A phenylalanine two residues short of the C-terminus is the most distinctive feature of this site on UPF0225 protein DVK44_30620, an actinomycete protein whose sequence here may be a single domain. Its aromatic ring sits among strands that carry several acidic side chains, so a binder has to offer both grease and positive charge within a few residues of each other. All the structures and binding outcomes described here come from computation; none was measured.

Target sequence: MARRTSRTARTRTSARSAPGTAALTPTPPTAPAGPCPCGRGEPYGACCGRFHTGAAAAPTPELLMRSRYSAFALLDAPYLLRTWAPATRPARLDLDPGTRWTGLEILETTGGSAFHPAGTVTFRARFREGGRDGELLERSRFERYGGAWVYVDGTFPE
Starting binder, a 90-residue minibinder: MSAEEVKREFDKLIDELERLAKPEEKRAIDVLRFLRIAADELTQRKLLAAVKAEDYEEEIREALKMYRIKGVVSEKDLDAFIDLVRRLRQ

Here is the predicted structure of the unmutated complex.
């Protein structure tokens, strides 16, 4: 995923009058004004996009988890890796463009406040692959690393 | 089997497969080392059982399904791991 600027910084060509045209292609679902994949009902640029661009760090495990879900949906492996605890970080990720992430539900959170060095988020993420629906049910652990929240690992209940 | 026994058996599996691994299969070994650190005990137990199953190819794919969906285990890694297990079982 070496195309971070081309994937996250959609072309803002001048839409000013010119029939120049190419600007019509830059409105994918992930444009700053489009809906955030995480499903909070906010535009992407005001939601997970803030974390993906580095304008802010996710202030809680839940928000970090939502931003990582959105990164999966957007094939943003660099974001996933840099928000992964170094001790448990995989050497690389091979995200499949054929997997469509179709929904996220936060089921439970523990810890993760200003008083906690760690926290968990249990969530259900739905996806479609090869024409079939599936779900990822995970209880993810998060901890502080250098003052920021990072993903550590998870378990798959059931 | 205790949690410590699961870890020891997983380490033994990794060592056995590493001795059989070709250079192009090194990454599959590295992925198994990652799973030793980052996968939960249930996933490790399922994988240990899957390696011994008569239908081991399908059982391995099922045990690692969520890690494949998350991109931690690629299809190529999975194929290499299954090939290694096939050779181990011979």
């Amino acid at each position: 995923m070496a195309r971070r600027t081309s994937r996250t910084a959609r072309t803002r060509t001048s839409a000013r009058s010119a029939p120049g045209t190419a600007a019509l292609t830059p409105t994918p679902p992930t444009a700053p004004a489009g809906p955030c994949p995480c499903g909070r009902g906010e535009p992407y640029g005001a939601c997970c996009g803030r974390f993906h661009t580095g304008a802010a760090a996710a202030p809680t495990p839940e928000l970090l988890m939502r931003s990582r879900y959105s990164a999966f949906a957007l094939l943003d492996a660099p974001y996933l890796l840099r928000t992964w605890a170094p001790a448990t970080r995989p050497a690389r990720l091979d995200l499949d463009p054929g997997t469509r992430w179709t929904g996220l539900e936060i089921l439970e959170t523990t810890g993760g406040s200003a008083f906690h060095p760690a926290g968990t988020v249990t969530f259900r993420a739905r996806f479609r692959e090869g024409g079939r629906d599936g779900e990822l049910l995970e209880r993810s652990r998060f901890e502080r690393y250098g003052g920021a929240w990072v993903y550590v690992d998870g378990t798959f209940p059931e | 089997m205790s949690a410590e026994e699961v870890k020891r058996e997983f380490d033994k599996l990794i060592d056995e497969l590493e001795r059989l691994a070709k250079p192009e299969e090194k990454r599959a070994i590295d992925v198994l080392r990652f799973l030793r650190i980052a996968a939960d005990e249930l996933t490790q137990r399922k994988l240990l059982a899957a390696v011994k199953a008569e239908d081991y190819e399908e059982e391995i794919r099922e045990a690692l399904k969520m890690y494949r969906i998350k991109g931690v285990v690629s299809e190529k890694d999975l194929d290499a791991f299954i090939d290694l297990v096939r050779r181990l079982r011979q």

The phenylalanine is the target's Phe156. In the starting design, the binder's helix 4 covered it with Met66, Tyr67 and Lys70, while Ile69 on the same helix packed on the target's Trp101 and Phe127. Helix 2 reached a separate loop region, running from the target's Thr88 to Asp94, through Arg27 and Phe34. This was the first working design.

The first step was F34W. Phe34, on the binder's helix 2, packed on the target's Thr88, Arg89 and Pro90. With F34W, the hold of the binder on the target was predicted to loosen, and Phe34 stayed. The modelled tryptophan kept Pro90 and its side chain formed a hydrogen bond to the backbone of Thr88, but the packing on Arg89 was gone. Perhaps the new hydrogen bond did not repay the lost packing.

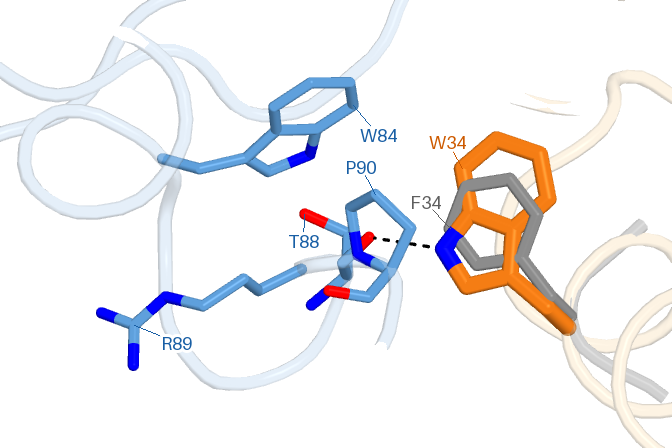
Close-up of F34W, with the old side chain in gray, the new one in orange and the target's Trp84, Thr88, Arg89 and Pro90 in blue. The close-ups each come from a single predicted structure, whose polar contacts are dashed; some don't hold up in repeat predictions, and the text doesn't count them.

The second step, F34Y, changed the same residue, with the same three target neighbors at stake. The F34Y variant was scored against the working design, and its binding was predicted to be far worse, so Phe34 was kept again. The model gave no trustworthy placement for the variant, so there are no new contacts to read. Tyrosine differs from phenylalanine only by a hydroxyl group, and nothing in the contacts explains so large a drop.

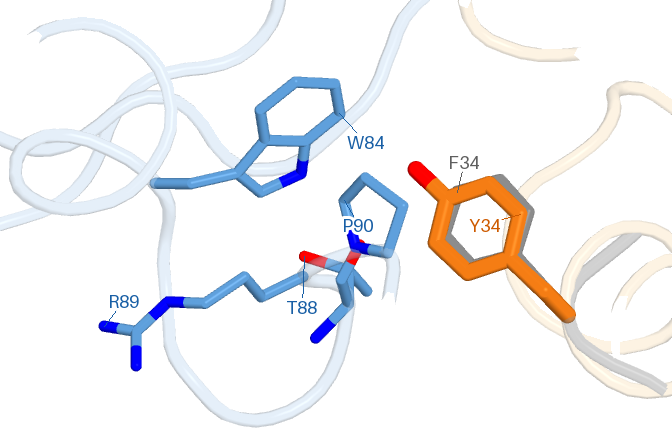
F34Y laid onto the earlier design's pose, with the target's Trp84, Thr88, Arg89 and Pro90.

Next came I69K, on helix 4, where Ile69 packed on the target's Trp101 and Phe127. Set against the working design, the I69K variant was predicted to be far inferior in binding, and isoleucine remained. No dependable pose came back. A likely reason is that lysine puts a charge where a greasy side chain had been resting against two aromatic ones.

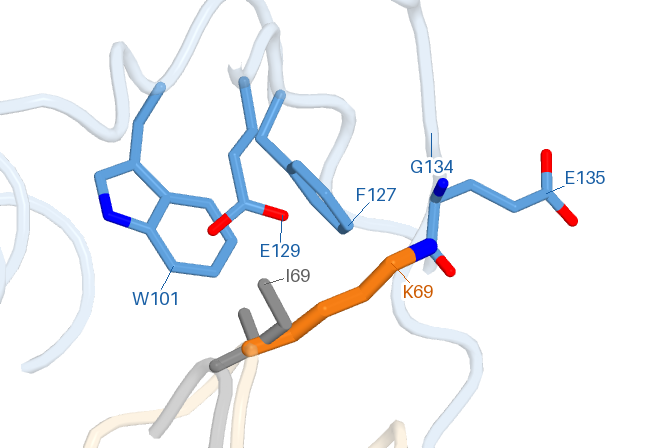
I69K laid onto the earlier design's pose, with the target's Trp101, Phe127, Glu129, Gly134 and Glu135.

K70L followed, one position along. Lys70 did several jobs at once: it packed on the target's Phe72, Leu136 and Phe156, formed a salt bridge with Glu138 and made a hydrogen bond to Tyr151. Grafting K70L onto the working design was predicted to loosen its grip on the target severely, and the lysine stayed. The variant's placement was too uncertain to yield contacts. Leucine could still offer grease but neither the charge nor the hydrogen bond, which suggests that the polar half of Lys70's work matters.

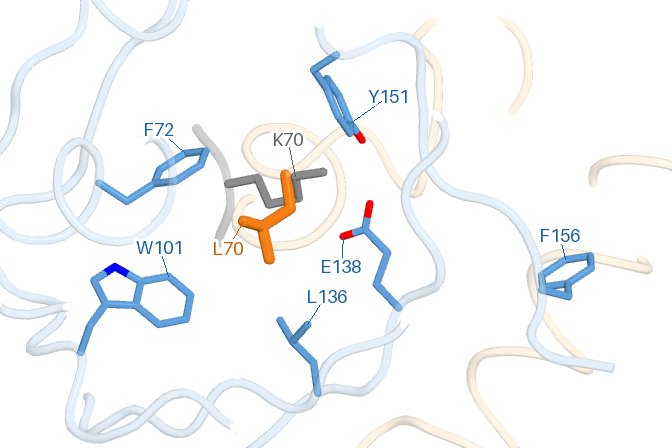
Close-up of K70L, with the target's Phe72, Trp101, Leu136, Glu138, Tyr151 and Phe156.

The fifth step was R27K, on helix 2. Arg27 packed on the target's Arg92, despite the like charges, and formed a salt bridge with Asp94. With R27K, the hold of the binder on the target was predicted to loosen drastically, so arginine was retained. The model did not settle on a reliable pose. Because lysine carries the same positive charge, charge alone seems not to be enough here; arginine's broader, flat charged group may suit a spot shared with Arg92 and Asp94 better.

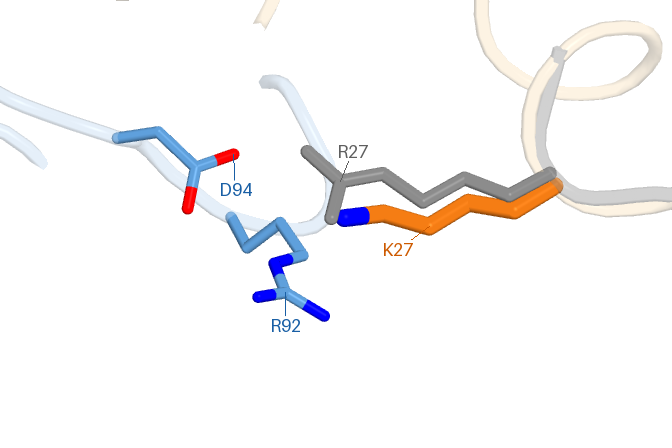
R27K laid onto the earlier design's pose, with the target's Arg92 and Asp94.

In the sixth step, A38D, the substitution fell near the end of helix 2, where Ala38 made only marginal contact with the target's Thr88 and Asp153. The A38D variant was scored against the working design, and its binding was predicted to be better. It became the new working design. Asp38 now packed on Thr88, while the binder's Phe34 gave up its own packing on that threonine. The larger, polar side chain may simply meet threonine better than alanine's lone methyl, though one exchanged contact is a thin explanation.

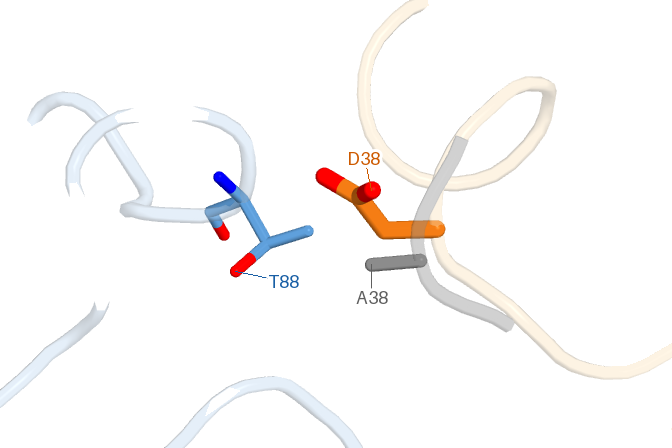
Close-up of A38D beside the target's Thr88.

I69V returned to helix 4, where Ile69 still packed on the target's Trp101 and Phe127. Set against the working design, the I69V variant was predicted to be inferior in binding, and isoleucine stayed. Valine touched the same two aromatic residues. It is smaller by one carbon, so it probably covers them less fully.

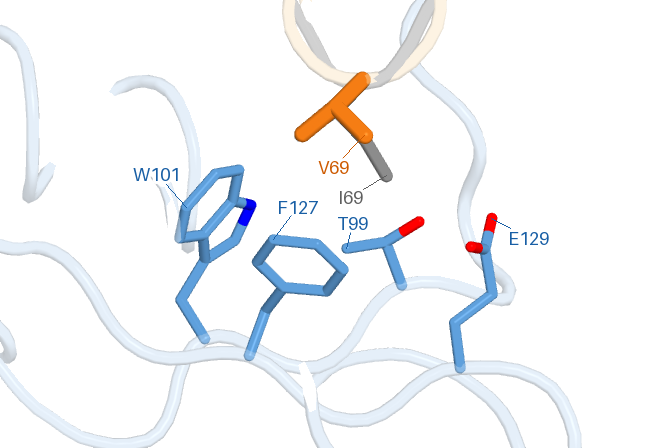
Close-up of I69V, with the target's Thr99, Trp101, Phe127 and Glu129.

The eighth step was Y67M. Tyr67, also on helix 4, packed on the target's Phe156. Grafting Y67M onto the working design was predicted to loosen its grip on the target, and the tyrosine was kept. Methionine still packed on Phe156, so the list of contacts did not change. What went was an aromatic ring, which may be the better partner for another ring.

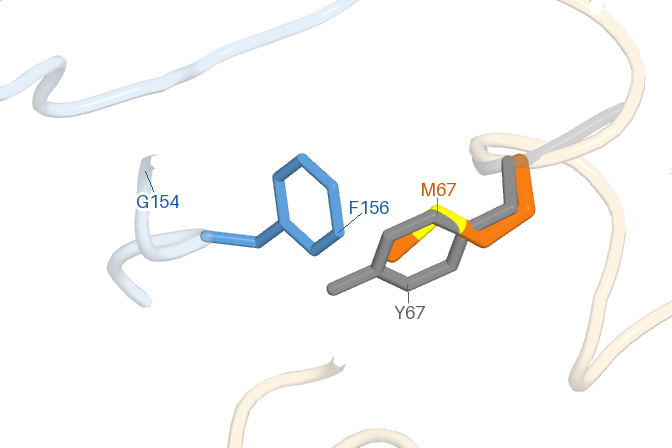
Close-up of Y67M, with the target's Gly154 and Phe156.

S74N moved to the loop after helix 4, where Ser74 packed on the target's Asp94. With S74N, the hold of the binder on the target was predicted to loosen, and serine remained. Yet asparagine kept the packing on Asp94 and added a hydrogen bond to it. The contacts do not account for this result, which is a caution against judging a substitution by its hydrogen bonds alone.

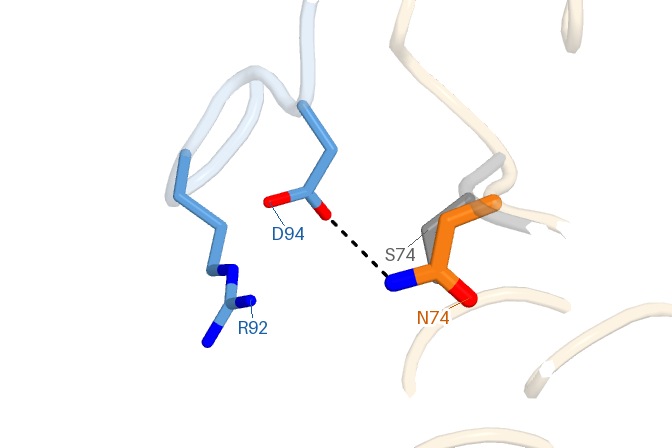
Close-up of S74N, with the target's Arg92 and Asp94.

The tenth step was M66W, on helix 4, where Met66 packed on the target's Leu136 and Phe156. The M66W variant was scored against the working design, and its binding was predicted to be better. The tryptophan was carried forward beside Asp38. It held both of methionine's contacts and also packed on Phe127 and Glu135. The larger aromatic surface probably lets one side chain cover more of this greasy patch.

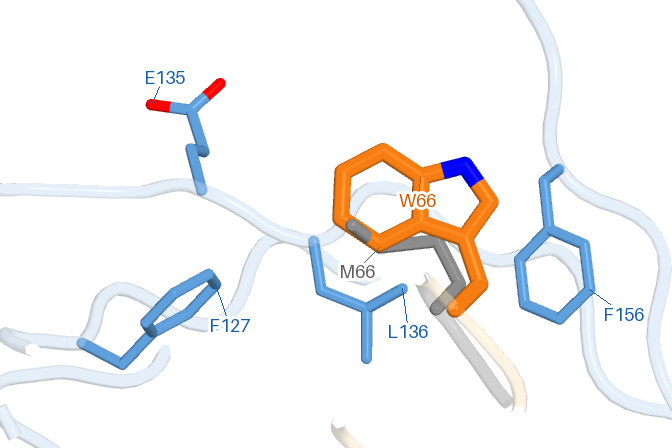
Close-up of M66W, with the target's Phe127, Glu135, Leu136 and Phe156.

K70D put the opposite charge at the position where Lys70 paired with the target's Glu138, bonded to Tyr151 and packed on Phe72, Leu136 and Phe156. Set against the working design, the K70D variant was predicted to be far inferior in binding, and lysine stayed. No credible placement emerged. An aspartate facing Glu138 would be expected to replace attraction with repulsion.

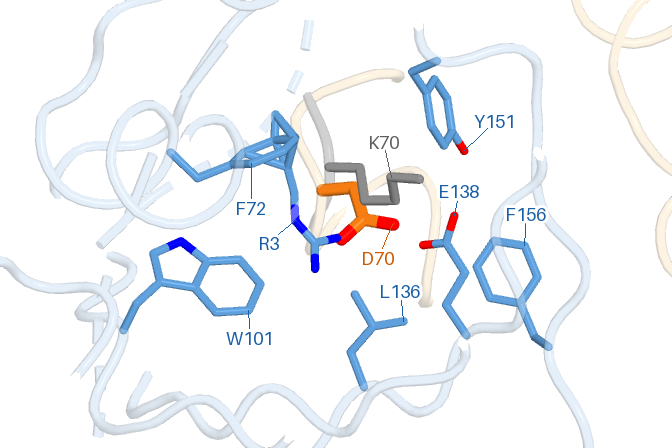
K70D laid onto the earlier design's pose, with the target's Arg3, Phe72, Trp101, Leu136, Glu138, Tyr151 and Phe156.

K70P came next, with the same set of Lys70 contacts at stake. Grafting K70P onto the working design was predicted to loosen its grip on the target severely, so lysine was kept once more. Again the model could not place the variant with any assurance. Proline lacks the charge and also tends to disrupt a helix, and either could be to blame.

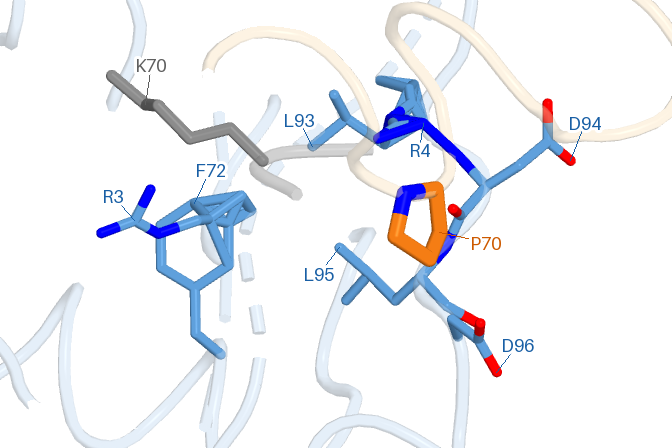
K70P laid onto the earlier design's pose, with the target's Arg3, Arg4, Phe72, Leu93, Asp94, Leu95 and Asp96.

L42R lay on helix 3, where Leu42 packed on the target's Glu158, the last residue of the chain. With L42R, the hold of the binder on the target was predicted to be about unchanged, and the working design kept its leucine. The arginine formed a salt bridge with Glu158, and its side chain made a hydrogen bond to the backbone of Pro157. These gains may have been offset by the cost of drawing a charged, flexible side chain out of water.

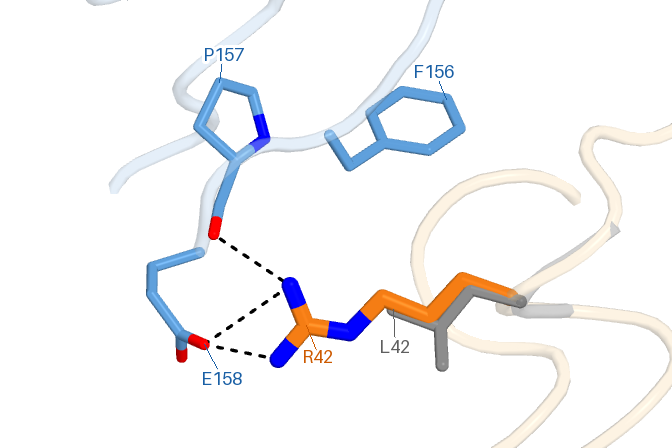
Close-up of L42R, with the target's Phe156, Pro157 and Glu158.

W66K then tested position 66 again, where Trp66 packed on the target's Phe127, Glu135, Leu136 and Phe156. The W66K variant was scored against the working design, and its binding was predicted to be far worse, so the tryptophan stayed. Lysine kept the packing on Leu136 and Phe156 but lost Phe127 and Glu135. A charged, narrower side chain seems a poor substitute for a broad aromatic one on this patch.

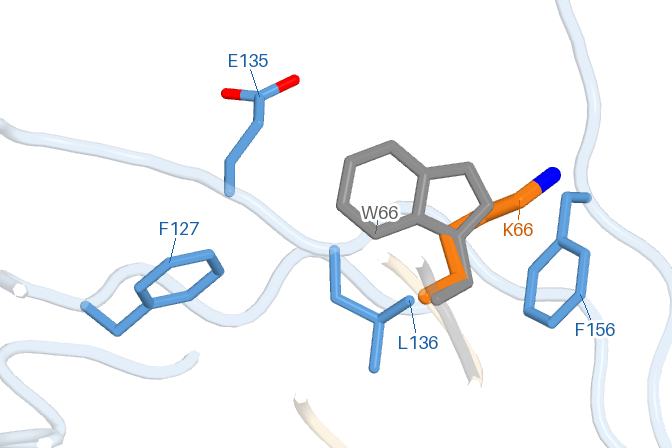
Close-up of W66K, with the target's Phe127, Glu135, Leu136 and Phe156.

F34W came up a second time, now in a binder that carried Asp38 and Trp66. By this point Phe34 packed only on the target's Pro90. Set against the working design, the F34W variant was predicted to be superior in binding, and it became the new working design. Trp34 packed on Trp84 as well as Pro90, and its side chain formed a hydrogen bond to the backbone of Thr88. Here phenylalanine had less packing to lose, which may be why the same substitution now paid off.

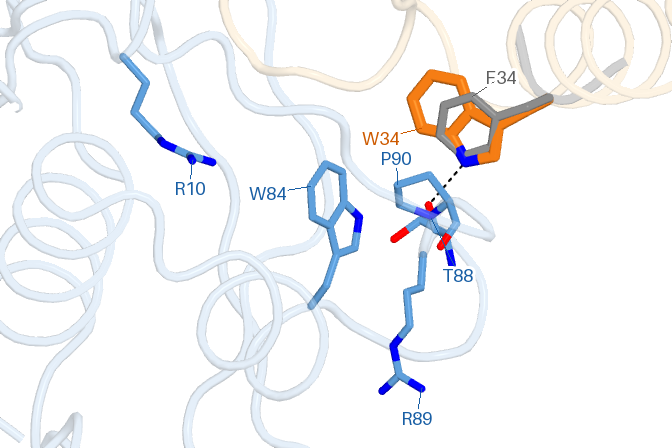
Close-up of F34W in the later working design, with the target's Arg10, Trp84, Thr88, Arg89 and Pro90.

That was the last step, and its product is the best design overall. It carries F34W/A38D/M66W and is predicted to bind far better than the starting design.

Final binder: MSAEEVKREFDKLIDELERLAKPEEKRAIDVLRWLRIDADELTQRKLLAAVKAEDYEEEIREALKWYRIKGVVSEKDLDAFIDLVRRLRQ

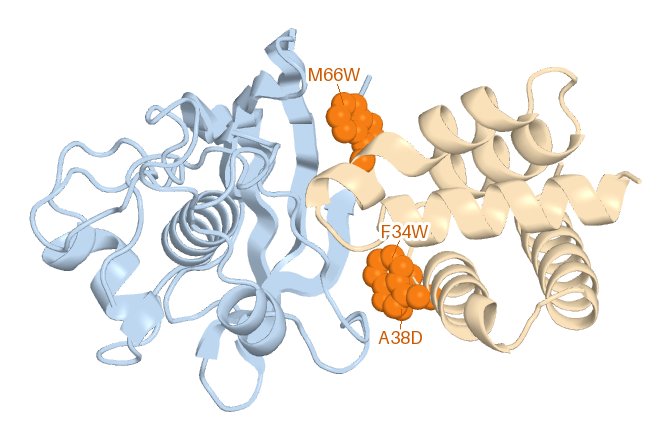
The whole final complex, with the target in pale blue, the binder in pale orange and the side chains that differ from the start as orange spheres.

What this target wants, as far as the predictions go, is a helix that combines grease with one well-placed positive charge. Around the target's Phe156, Phe127 and Leu136, they favor a broad aromatic side chain at position 66, where tryptophan beat both methionine and lysine, and an aromatic one at 67. Position 69 should be greasy and full-sized: valine was too little and lysine far worse. Position 70 needs lysine, which packs on Phe72, Leu136 and Phe156 while reaching Glu138 and Tyr151; leucine, aspartate and proline all failed badly in the model.

On the loop from Thr88 to Asp94, the predictions favor arginine at 27, not merely any positive charge, and serine over asparagine at 74. Aspartate at 38 improved on alanine. Position 34 wants an aromatic side chain but not tyrosine, and its best choice depends on the surroundings: tryptophan lost to phenylalanine in the starting design and beat it once Asp38 and Trp66 were both present. Which of those two made the difference was not separated, so a substitution that fails early may deserve a second look after its neighbors change. At 42, leucine and arginine were predicted to do about equally well, which leaves that position open.